Biochemist: The target is an ester cyclase from Pseudomonadota, with this sequence: MNSNDPKAVVERFNYEVIRDGNRACFEALMAPDFVNWSAPNEASRGAEAMWATFASVLRPAIADMEIHIHEQLCDGDKVTTRKSITGKHVGPLLGVDATGDDISIDVIDIVRIRDGQYVEHWGVNTLAAVVARLRERAVQPK

The starting design is a 64-residue minibinder: MTIREIVEKKFKGQPPEKVEALVKLLEKNPEWKEAFLKMVEENKENGGEIHHDYLFSLYVLELQ

In silico complex, binder last:
């Protein structure tokens, strides 16, 4: 079975890696020369920093995580995805203690795929706005 | 601000082709453009711009 279709690769990454935390799948889908252009510096541009975002930042903080892929476009070797990552805020998220509130992070990103593997990633998301909103709610008296 | 100006600000210092790829997609796809602009407005209303790189940096620093 050949699952090197660029859209299928990105779908596997979203469901098996981001949502489910499958490390073996992550290792299989990441090119050794992968670069995350959305990362703020060279030390965080690699595959391990991206893994840490999912495994150490998002998944411990978000229960019942779901990935809602709204649309994908494929142009040559690039797959662009519009999606939402949803769940319940149950652990610390970037300095904000659990609030119990619903989370929805919107994402538009582009991934360049080579031989069934991620080689480049860039995009935008609303994680900052989500965290800011959660921070505001965490300090309000009930 | 135009779509290009917004994306150029977010991707300041990144390869121009990354900016162009996103700008081109948004200009050709109205539903994606609307979704993108809603994301920008949400970050604005919460006292900030979209800083996907910034939050990732904070995460890395907090693990040290």
């Amino acid at each position: 079975m050949n699952s090197n279709d660029p859209k299928a690769v990105v779908e596997r990454f979203n469901y098996e890696v981001i949502r489910d935390g499958n490390r073996a799948c992550f290792e299989a889908l990441m090119a050794p020369d992968f670069v995350n252009w959305s990362a703020p510096n060279e030390a965080s541009r690699g595959a391990e920093a991206m893994w840490a975002t999912f495994a150490s930042v998002l998944r411990p903080a978000i229960a019942d995580m779901e990935i809602h892929i709204h649309e994908q476009l494929c142009d040559g070797d690039k797959v662009t995805t519009r999606k939402s990552i949803t769940g319940k805020h149950v652990g610390p998220l970037l300095g904000v203690d659990a609030t119990g509130d619903d989370i929805s992070i919107d994402v538009i990103d582009i991934v360049r795929i080579r031989d069934g593997q991620y080689v480049e990633h860039w995009g935008v998301n609303t994680l900052a706005a989500v965290v800011a909103r959660l921070r505001e709610r965490a300090v309000q008296p009930k | 601000m135009t779509i290009r100006e917004i994306v150029e600000k977010k991707f300041k210092g990144q390869p121009p082709e990354k900016v162009e790829a996103l700008v081109k997609l948004l200009e050709k796809n109205p539903e994606w453009k609307e979704a993108f602009l809603k994301m920008v407005e949400e970050n604005k209303e919460n006292g900030g711009e979209i800083h996907h790189d910034y939050l990732f940096s904070l995460y890395v620093l907090e693990l040290q």

Where does it sit?

Structural biologist: Across the target's beta strands, including Thr80, Ile108, Trp122 and Val124, and against the loop carrying Trp37. The structures are computer models, and every effect on binding is predicted from them rather than measured.

Biochemist: What happens to binding if we go with I50N, D53L and L55V?

Structural biologist: Predicted binding gets much weaker. All three lie in a binder loop, where Asp53 rests against target Ser38, Leu55 meets target Ala128, and Ile50 has no regular partner. The variant cannot be placed reliably, and no single mutation can be blamed. The start remains our working design.

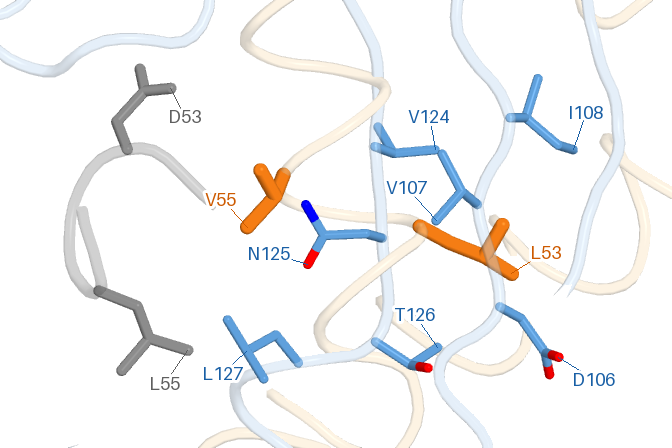
L55V and D53L, with old side chains in gray, new ones in orange, and target residues including Val124 and Thr126 in blue. These views use one predicted model apiece and draw its polar contacts as dashes; the text follows the consensus of the predictions, so the two can differ.

Biochemist: Would V60Y be expected to raise or lower binding?

Structural biologist: Lower it sharply, most likely. Binder Val60, in helix 4, just grazes target Ser44. Tyrosine leaves no convincing bound arrangement, perhaps because its ring needs more room.

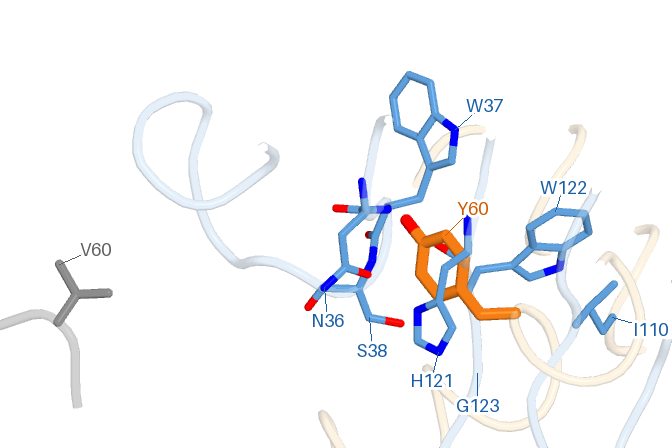
V60Y, with target Trp37, Ser38 and Trp122.

Biochemist: Would the K10V, P16K, E62L variant hurt the binder's grip?

Structural biologist: No, a large improvement is predicted, and this becomes the working design. None of the replaced residues has a consistent target contact. Now Val10, in helix 1, lies against target Val124, Leu62 brushes target Thr53, and Lys16 stays free. The binder shifts: Ala21 meets target Lys78 and Glu31 forms a salt bridge with target Arg82, while Ser57 leaves target Pro40. Added nonpolar contact may help, but the mutations share the credit.

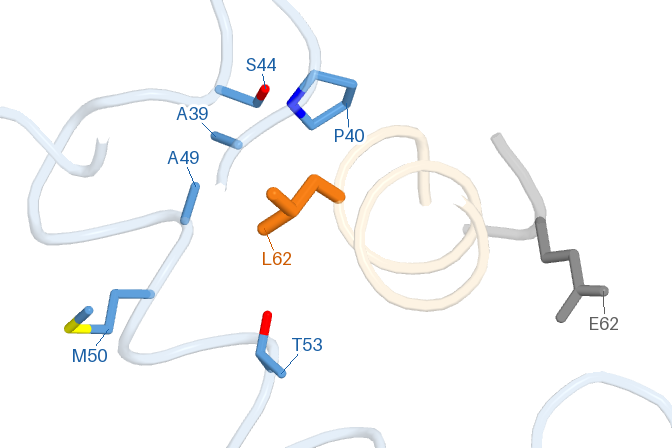
E62L, with target Ala49, Met50 and Thr53.

Biochemist: What happens if we add A35K?

Structural biologist: Modelled binding falls steeply. Binder Ala35, in helix 3, lightly touches target Arg82. A long, positive lysine could crowd and repel that arginine, though there is no dependable pose to confirm it.

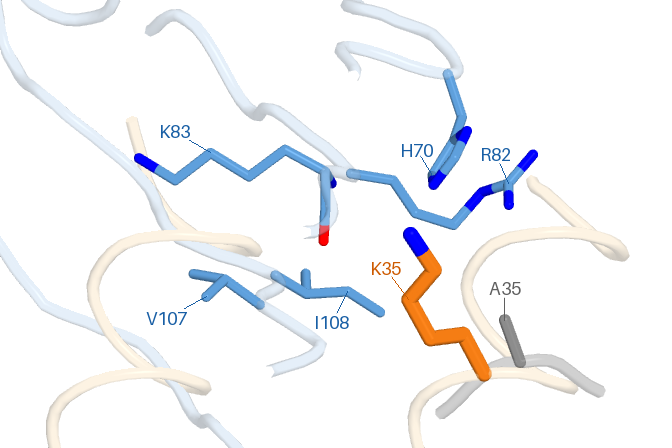
A35K, with target Arg82, Lys83 and Ile108.

Biochemist: Relative to the working design, would F11I be expected to raise or lower binding?

Structural biologist: Lower it greatly, by prediction. Binder Phe11, in helix 1, covers target Trp122, Gly123 and Val124, whereas isoleucine only skims the last two. The binder moves, losing its salt bridges to target Arg112 and Arg82 and its contact with Lys78. A broad ring seems to suit the flat surface beside a glycine.

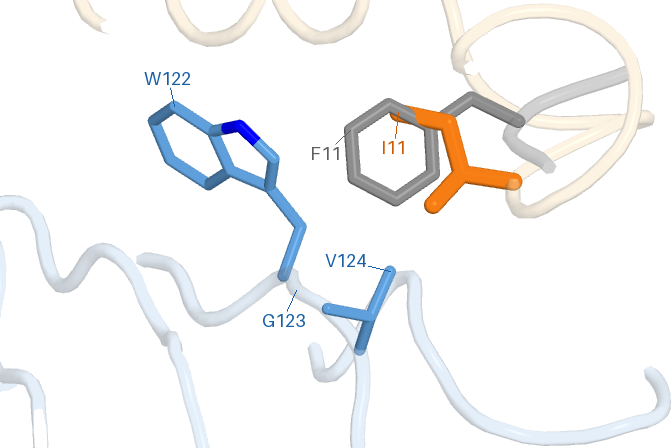
F11I, with target Trp122, Gly123 and Val124.

Biochemist: Would A21Y, W32N and S57V hurt the grip?

Structural biologist: Yes, they are predicted to weaken it severely, with no credible placement. Binder Trp32, in helix 3, hydrogen-bonds to target Glu71 and spreads over a patch including Leu73, Thr80, Arg82 and Ile108. Asparagine is probably too small to replace it. However, the variant also enlarges Ala21, beside target Lys78, and changes the unengaged Ser57, so the cause isn't isolated.

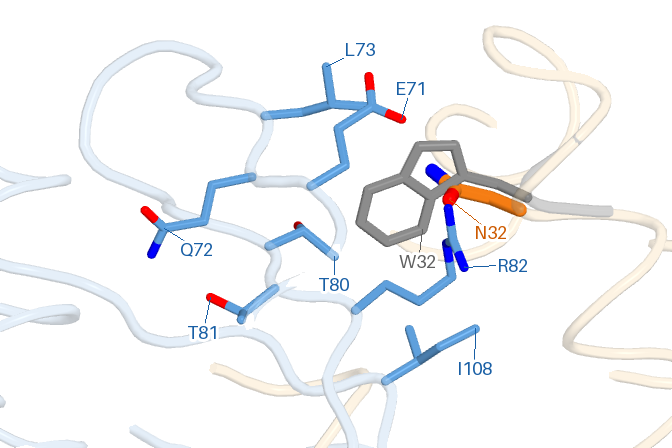
W32N, with target Glu71, Leu73, Thr80 and Arg82.

Biochemist: What happens with W32F, K44G and L55F?

Structural biologist: Computed binding gets much weaker. Binder Phe32 keeps much of the packing but loses target Gln72, Thr81 and the Glu71 hydrogen bond, which needs tryptophan's ring NH. Position 55 gives up a faint contact with target Ser38. Position 44 has no partner either way, though glycine could loosen helix 3.

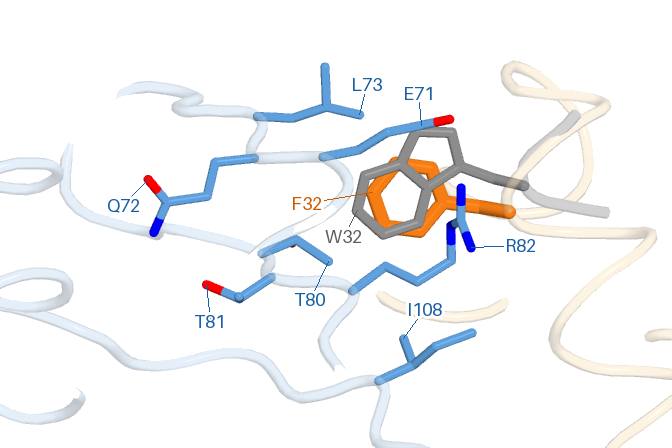
W32F, with target Glu71, Gln72, Thr81 and Ile108.

Biochemist: Is L25V expected to raise or lower binding?

Structural biologist: Raise it, most likely, so Val25 joins the working design. In binder helix 2, leucine touches target Leu73 and Thr80, while valine keeps only Thr80. The smaller group may fit more comfortably, but the contacts don't explain the gain.

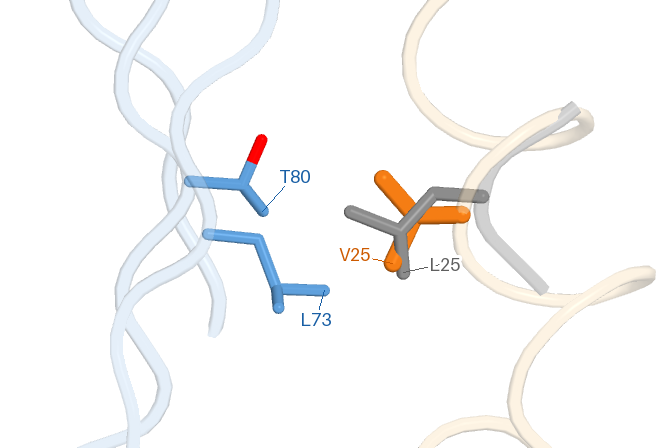
L25V, with target Leu73 and Thr80.

Biochemist: Would P15D, F56Y and L58A loosen the binder's hold?

Structural biologist: No, predicted binding holds steady. Binder position 56 trades target Thr53 and Leu127 for Ala39, Pro40 and a hydrogen bond to Asn36. Position 58 grazes target Leu94 instead of Pro40. Binder positions 14 and 15 lose their packing against target Trp37, while Glu17 gains a salt bridge to target Lys78. Gains and losses may cancel, and the variant isn't kept.

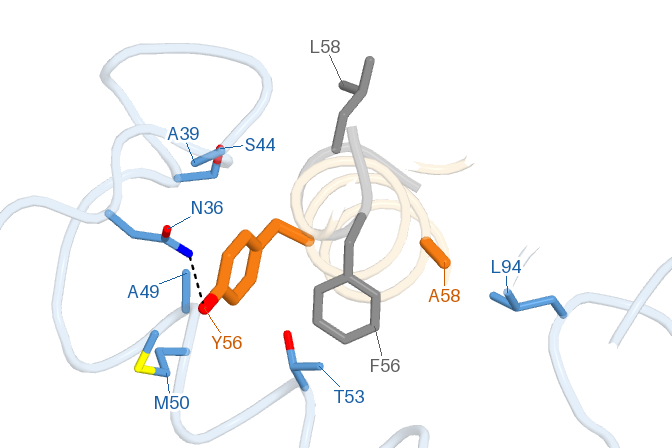
F56Y and L58A, with target Asn36, Ala39, Thr53 and Leu94.

Biochemist: What does F11H do to binding?

Structural biologist: It weakens in the model. Histidine keeps target Trp122 but loses Gly123, and as the pose shifts, binder Asn43 loses its hydrogen bond to the backbone of target Asn125. A smaller, more polar ring apparently covers this patch less well.

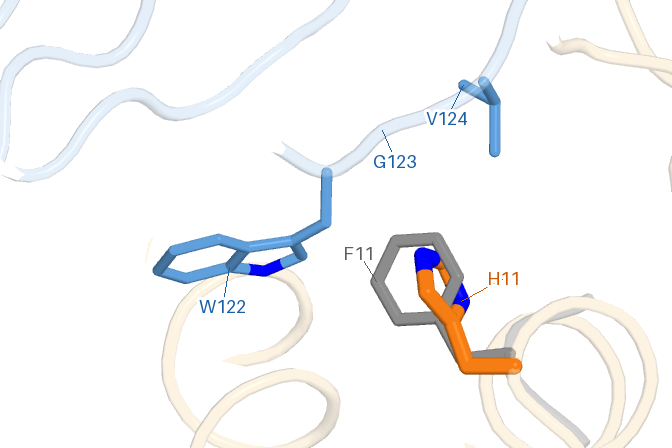
F11H, with target Trp122, Gly123 and Val124.

Biochemist: Are Q14L, E17Y and Y59I predicted to raise or lower binding?

Structural biologist: Lower it substantially, most likely, and no trustworthy pose emerges. Binder Gln14 hydrogen-bonds to the backbone of target Trp37, Glu17 pairs with target Arg112, and Tyr59 leans on target Leu94. The variant removes an amide, a charge and a ring from those spots, and any could matter.

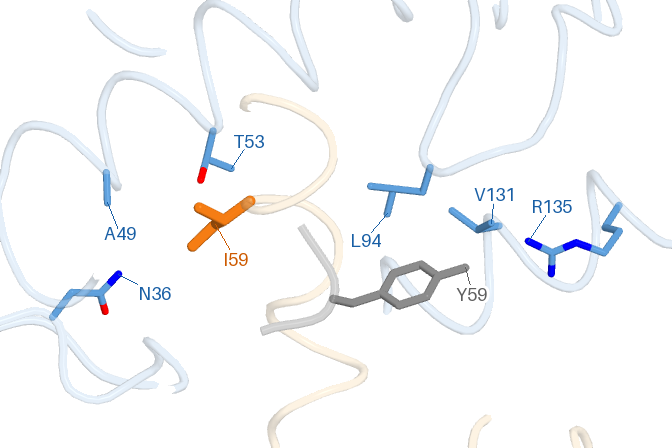
Y59I, with target Thr53, Leu94 and Val131.

Biochemist: Would E31R hurt the grip?

Structural biologist: No, binding is expected to hold steady. Binder Glu31 pairs with target Arg82 but sits near the negative target Glu71. Arginine reverses this, pairing with Glu71 while approaching Arg82. Either charge finds both attraction and repulsion, and Glu31 stays.

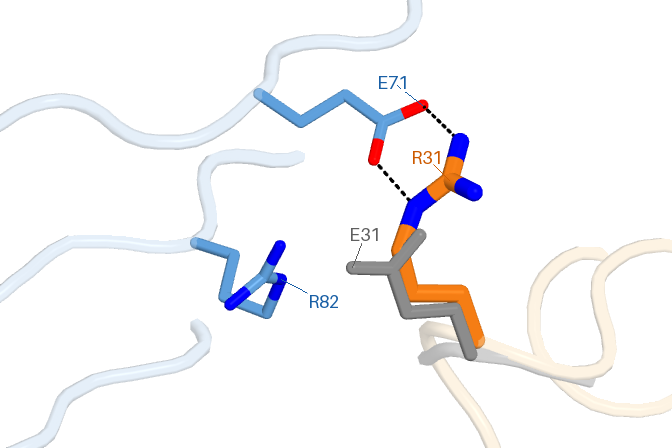
E31R, with target Glu71 and Arg82.

Biochemist: What happens if we go with E31W, H51E and L55S?

Structural biologist: Nothing really; the prediction is roughly unchanged, so they aren't carried forward. Binder Trp31 merely brushes target Arg82, shedding attraction and repulsion together. In the binder loop, position 51 stays unengaged and position 55 loses its light touch on target Ser38. The binder resettles with Ala21 against target Trp122 and Glu17 near the like-charged target Glu120.

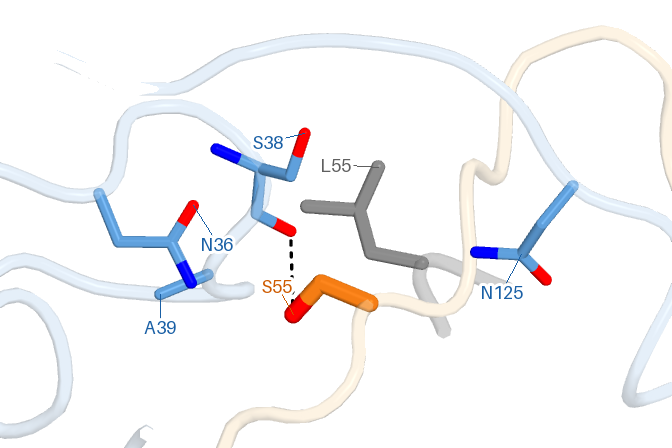
L55S, with target Asn36, Ser38 and Ala39.

Biochemist: Would F11W, L55F and L61P be expected to raise or lower binding?

Structural biologist: Lower it, most likely. Binder Trp11 retains the old contacts, adding target Val124 and a hydrogen bond to Gly123's backbone, and Phe55 reaches the target's Thr53 and Leu58. Yet binder Val10 loses target Val124, and Leu22 loses target Ile110. Position 61 has no steady contact, but proline could disrupt helix 4, so tryptophan's own effect is unresolved.

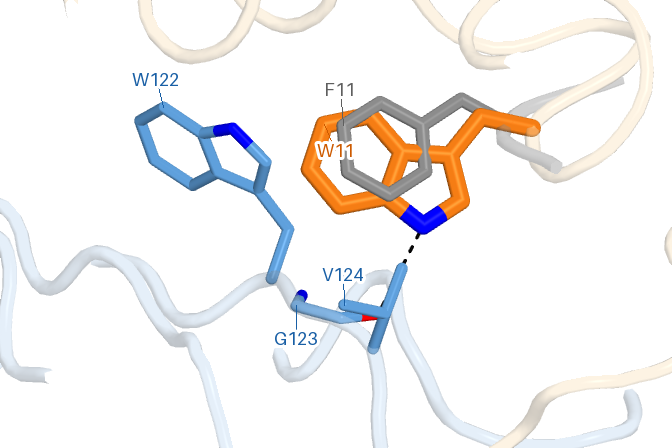
F11W, with target Trp122, Gly123 and Val124.

Biochemist: Would K18F weaken the hold?

Structural biologist: No, it is predicted to stay about level. Binder Lys18, in helix 2, lies against target Trp37 and Trp122, makes a backbone hydrogen bond with Trp122, and pairs with Glu120, though near the positive Arg112. Phenylalanine instead packs against target Ile110 and Trp122, and in the shifted pose binder Glu17 pairs with target Lys78. That may offset the lost polar contacts. The working design keeps lysine.

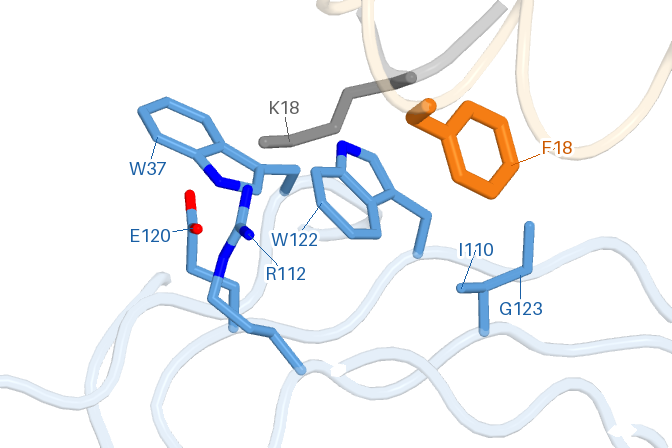
K18F, with target Trp37, Ile110, Glu120 and Trp122.

Biochemist: And what happens with K18M?

Structural biologist: Predicted binding gets weaker. Methionine retains only the packing against target Trp122. Binder Glu17 again pairs with target Lys78, so that pairing alone seems insufficient. Unlike phenylalanine, methionine gains no contact with target Ile110 in return for lysine's interactions.

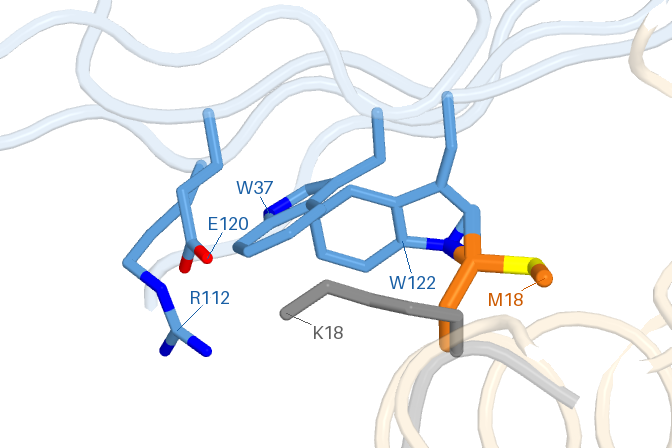
K18M, with target Trp37, Arg112, Glu120 and Trp122.

Biochemist: Would M39S be expected to raise or lower binding?

Structural biologist: Lower it drastically, according to the model, which finds no reliable placement. Binder Met39, in helix 3, spans target Asp106 through Ile108 and Val124 through Thr126. A short, polar serine presumably cannot fill that largely nonpolar space.

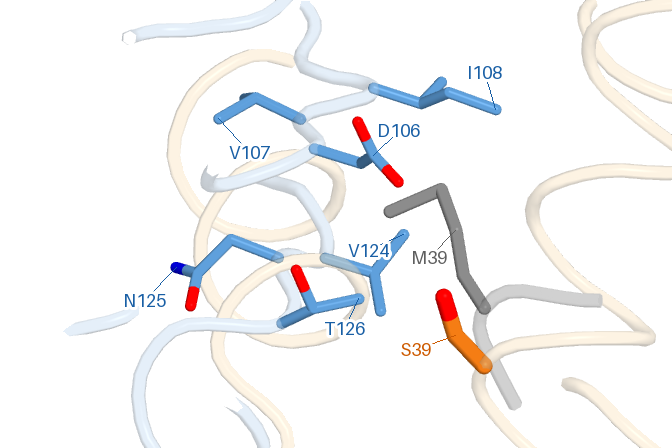
M39S, with target Asp106, Ile108, Val124 and Thr126.

Biochemist: Would Q14V, E42K and Y59S hurt the grip?

Structural biologist: Yes, they are expected to weaken it. Binder Lys42 turns a repulsion with target Asp106 into a salt bridge and also meets Thr126. But Val14 loses the hydrogen bond and most of the contact with target Trp37, Ser59 leaves target Leu94, and the binder shifts, separating its Glu17 from target Arg112. Those losses plausibly outweigh the new pairing.

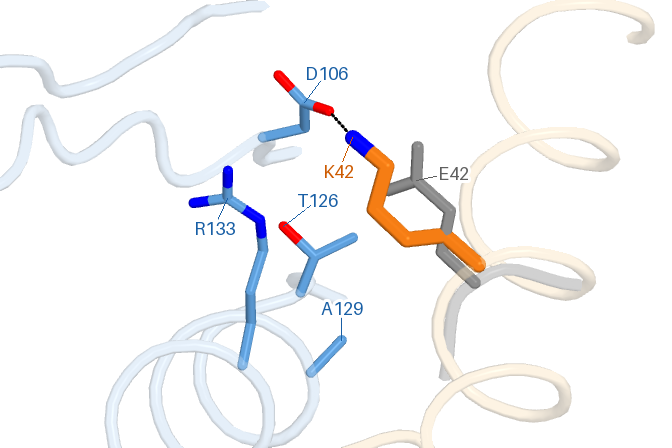
E42K, with target Asp106, Thr126, Ala129 and Arg133.

Biochemist: Which design ranks highest overall?

Structural biologist: The one carrying K10V, P16K, L25V and E62L, which has a confidently modelled interface and is predicted to bind far better than the start: MTIREIVEKVFKGQPKEKVEALVKVLEKNPEWKEAFLKMVEENKENGGEIHHDYLFSLYVLLLQ

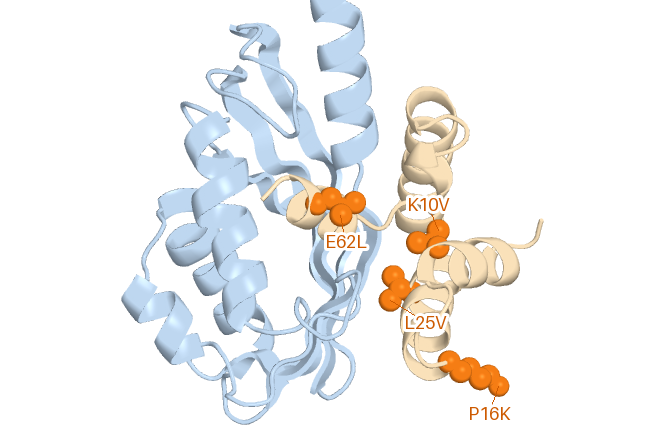
The whole final complex, with the target pale blue, the binder pale orange, and side chains that differ from the start as orange spheres.

Biochemist: So what does this target want from a binder?

Structural biologist: The predictions favor broad nonpolar coverage of its strands. Single mutations support binder Phe11 against target Trp122 and Gly123, and Met39 against target Ile108 and Val124. Binder Trp32, with its hydrogen bond to target Glu71, also looks central, although it changes only alongside other positions. Compact residues are favored at binder positions 25, 35 and 60, and nonpolar Val10 and Leu62 belong to a favorable combination.

Around that core, binder position 18 does best with lysine reaching target Glu120 or phenylalanine reaching Ile110. Combined mutations suggest preserving binder Gln14 at target Trp37 and Tyr59 at target Leu94, while position 31 accepts either charge. The predictions argue against shrinking the large anchors, placing lysine at position 35 beside target Arg82 and, less certainly, putting glycine or proline into the binder's helices.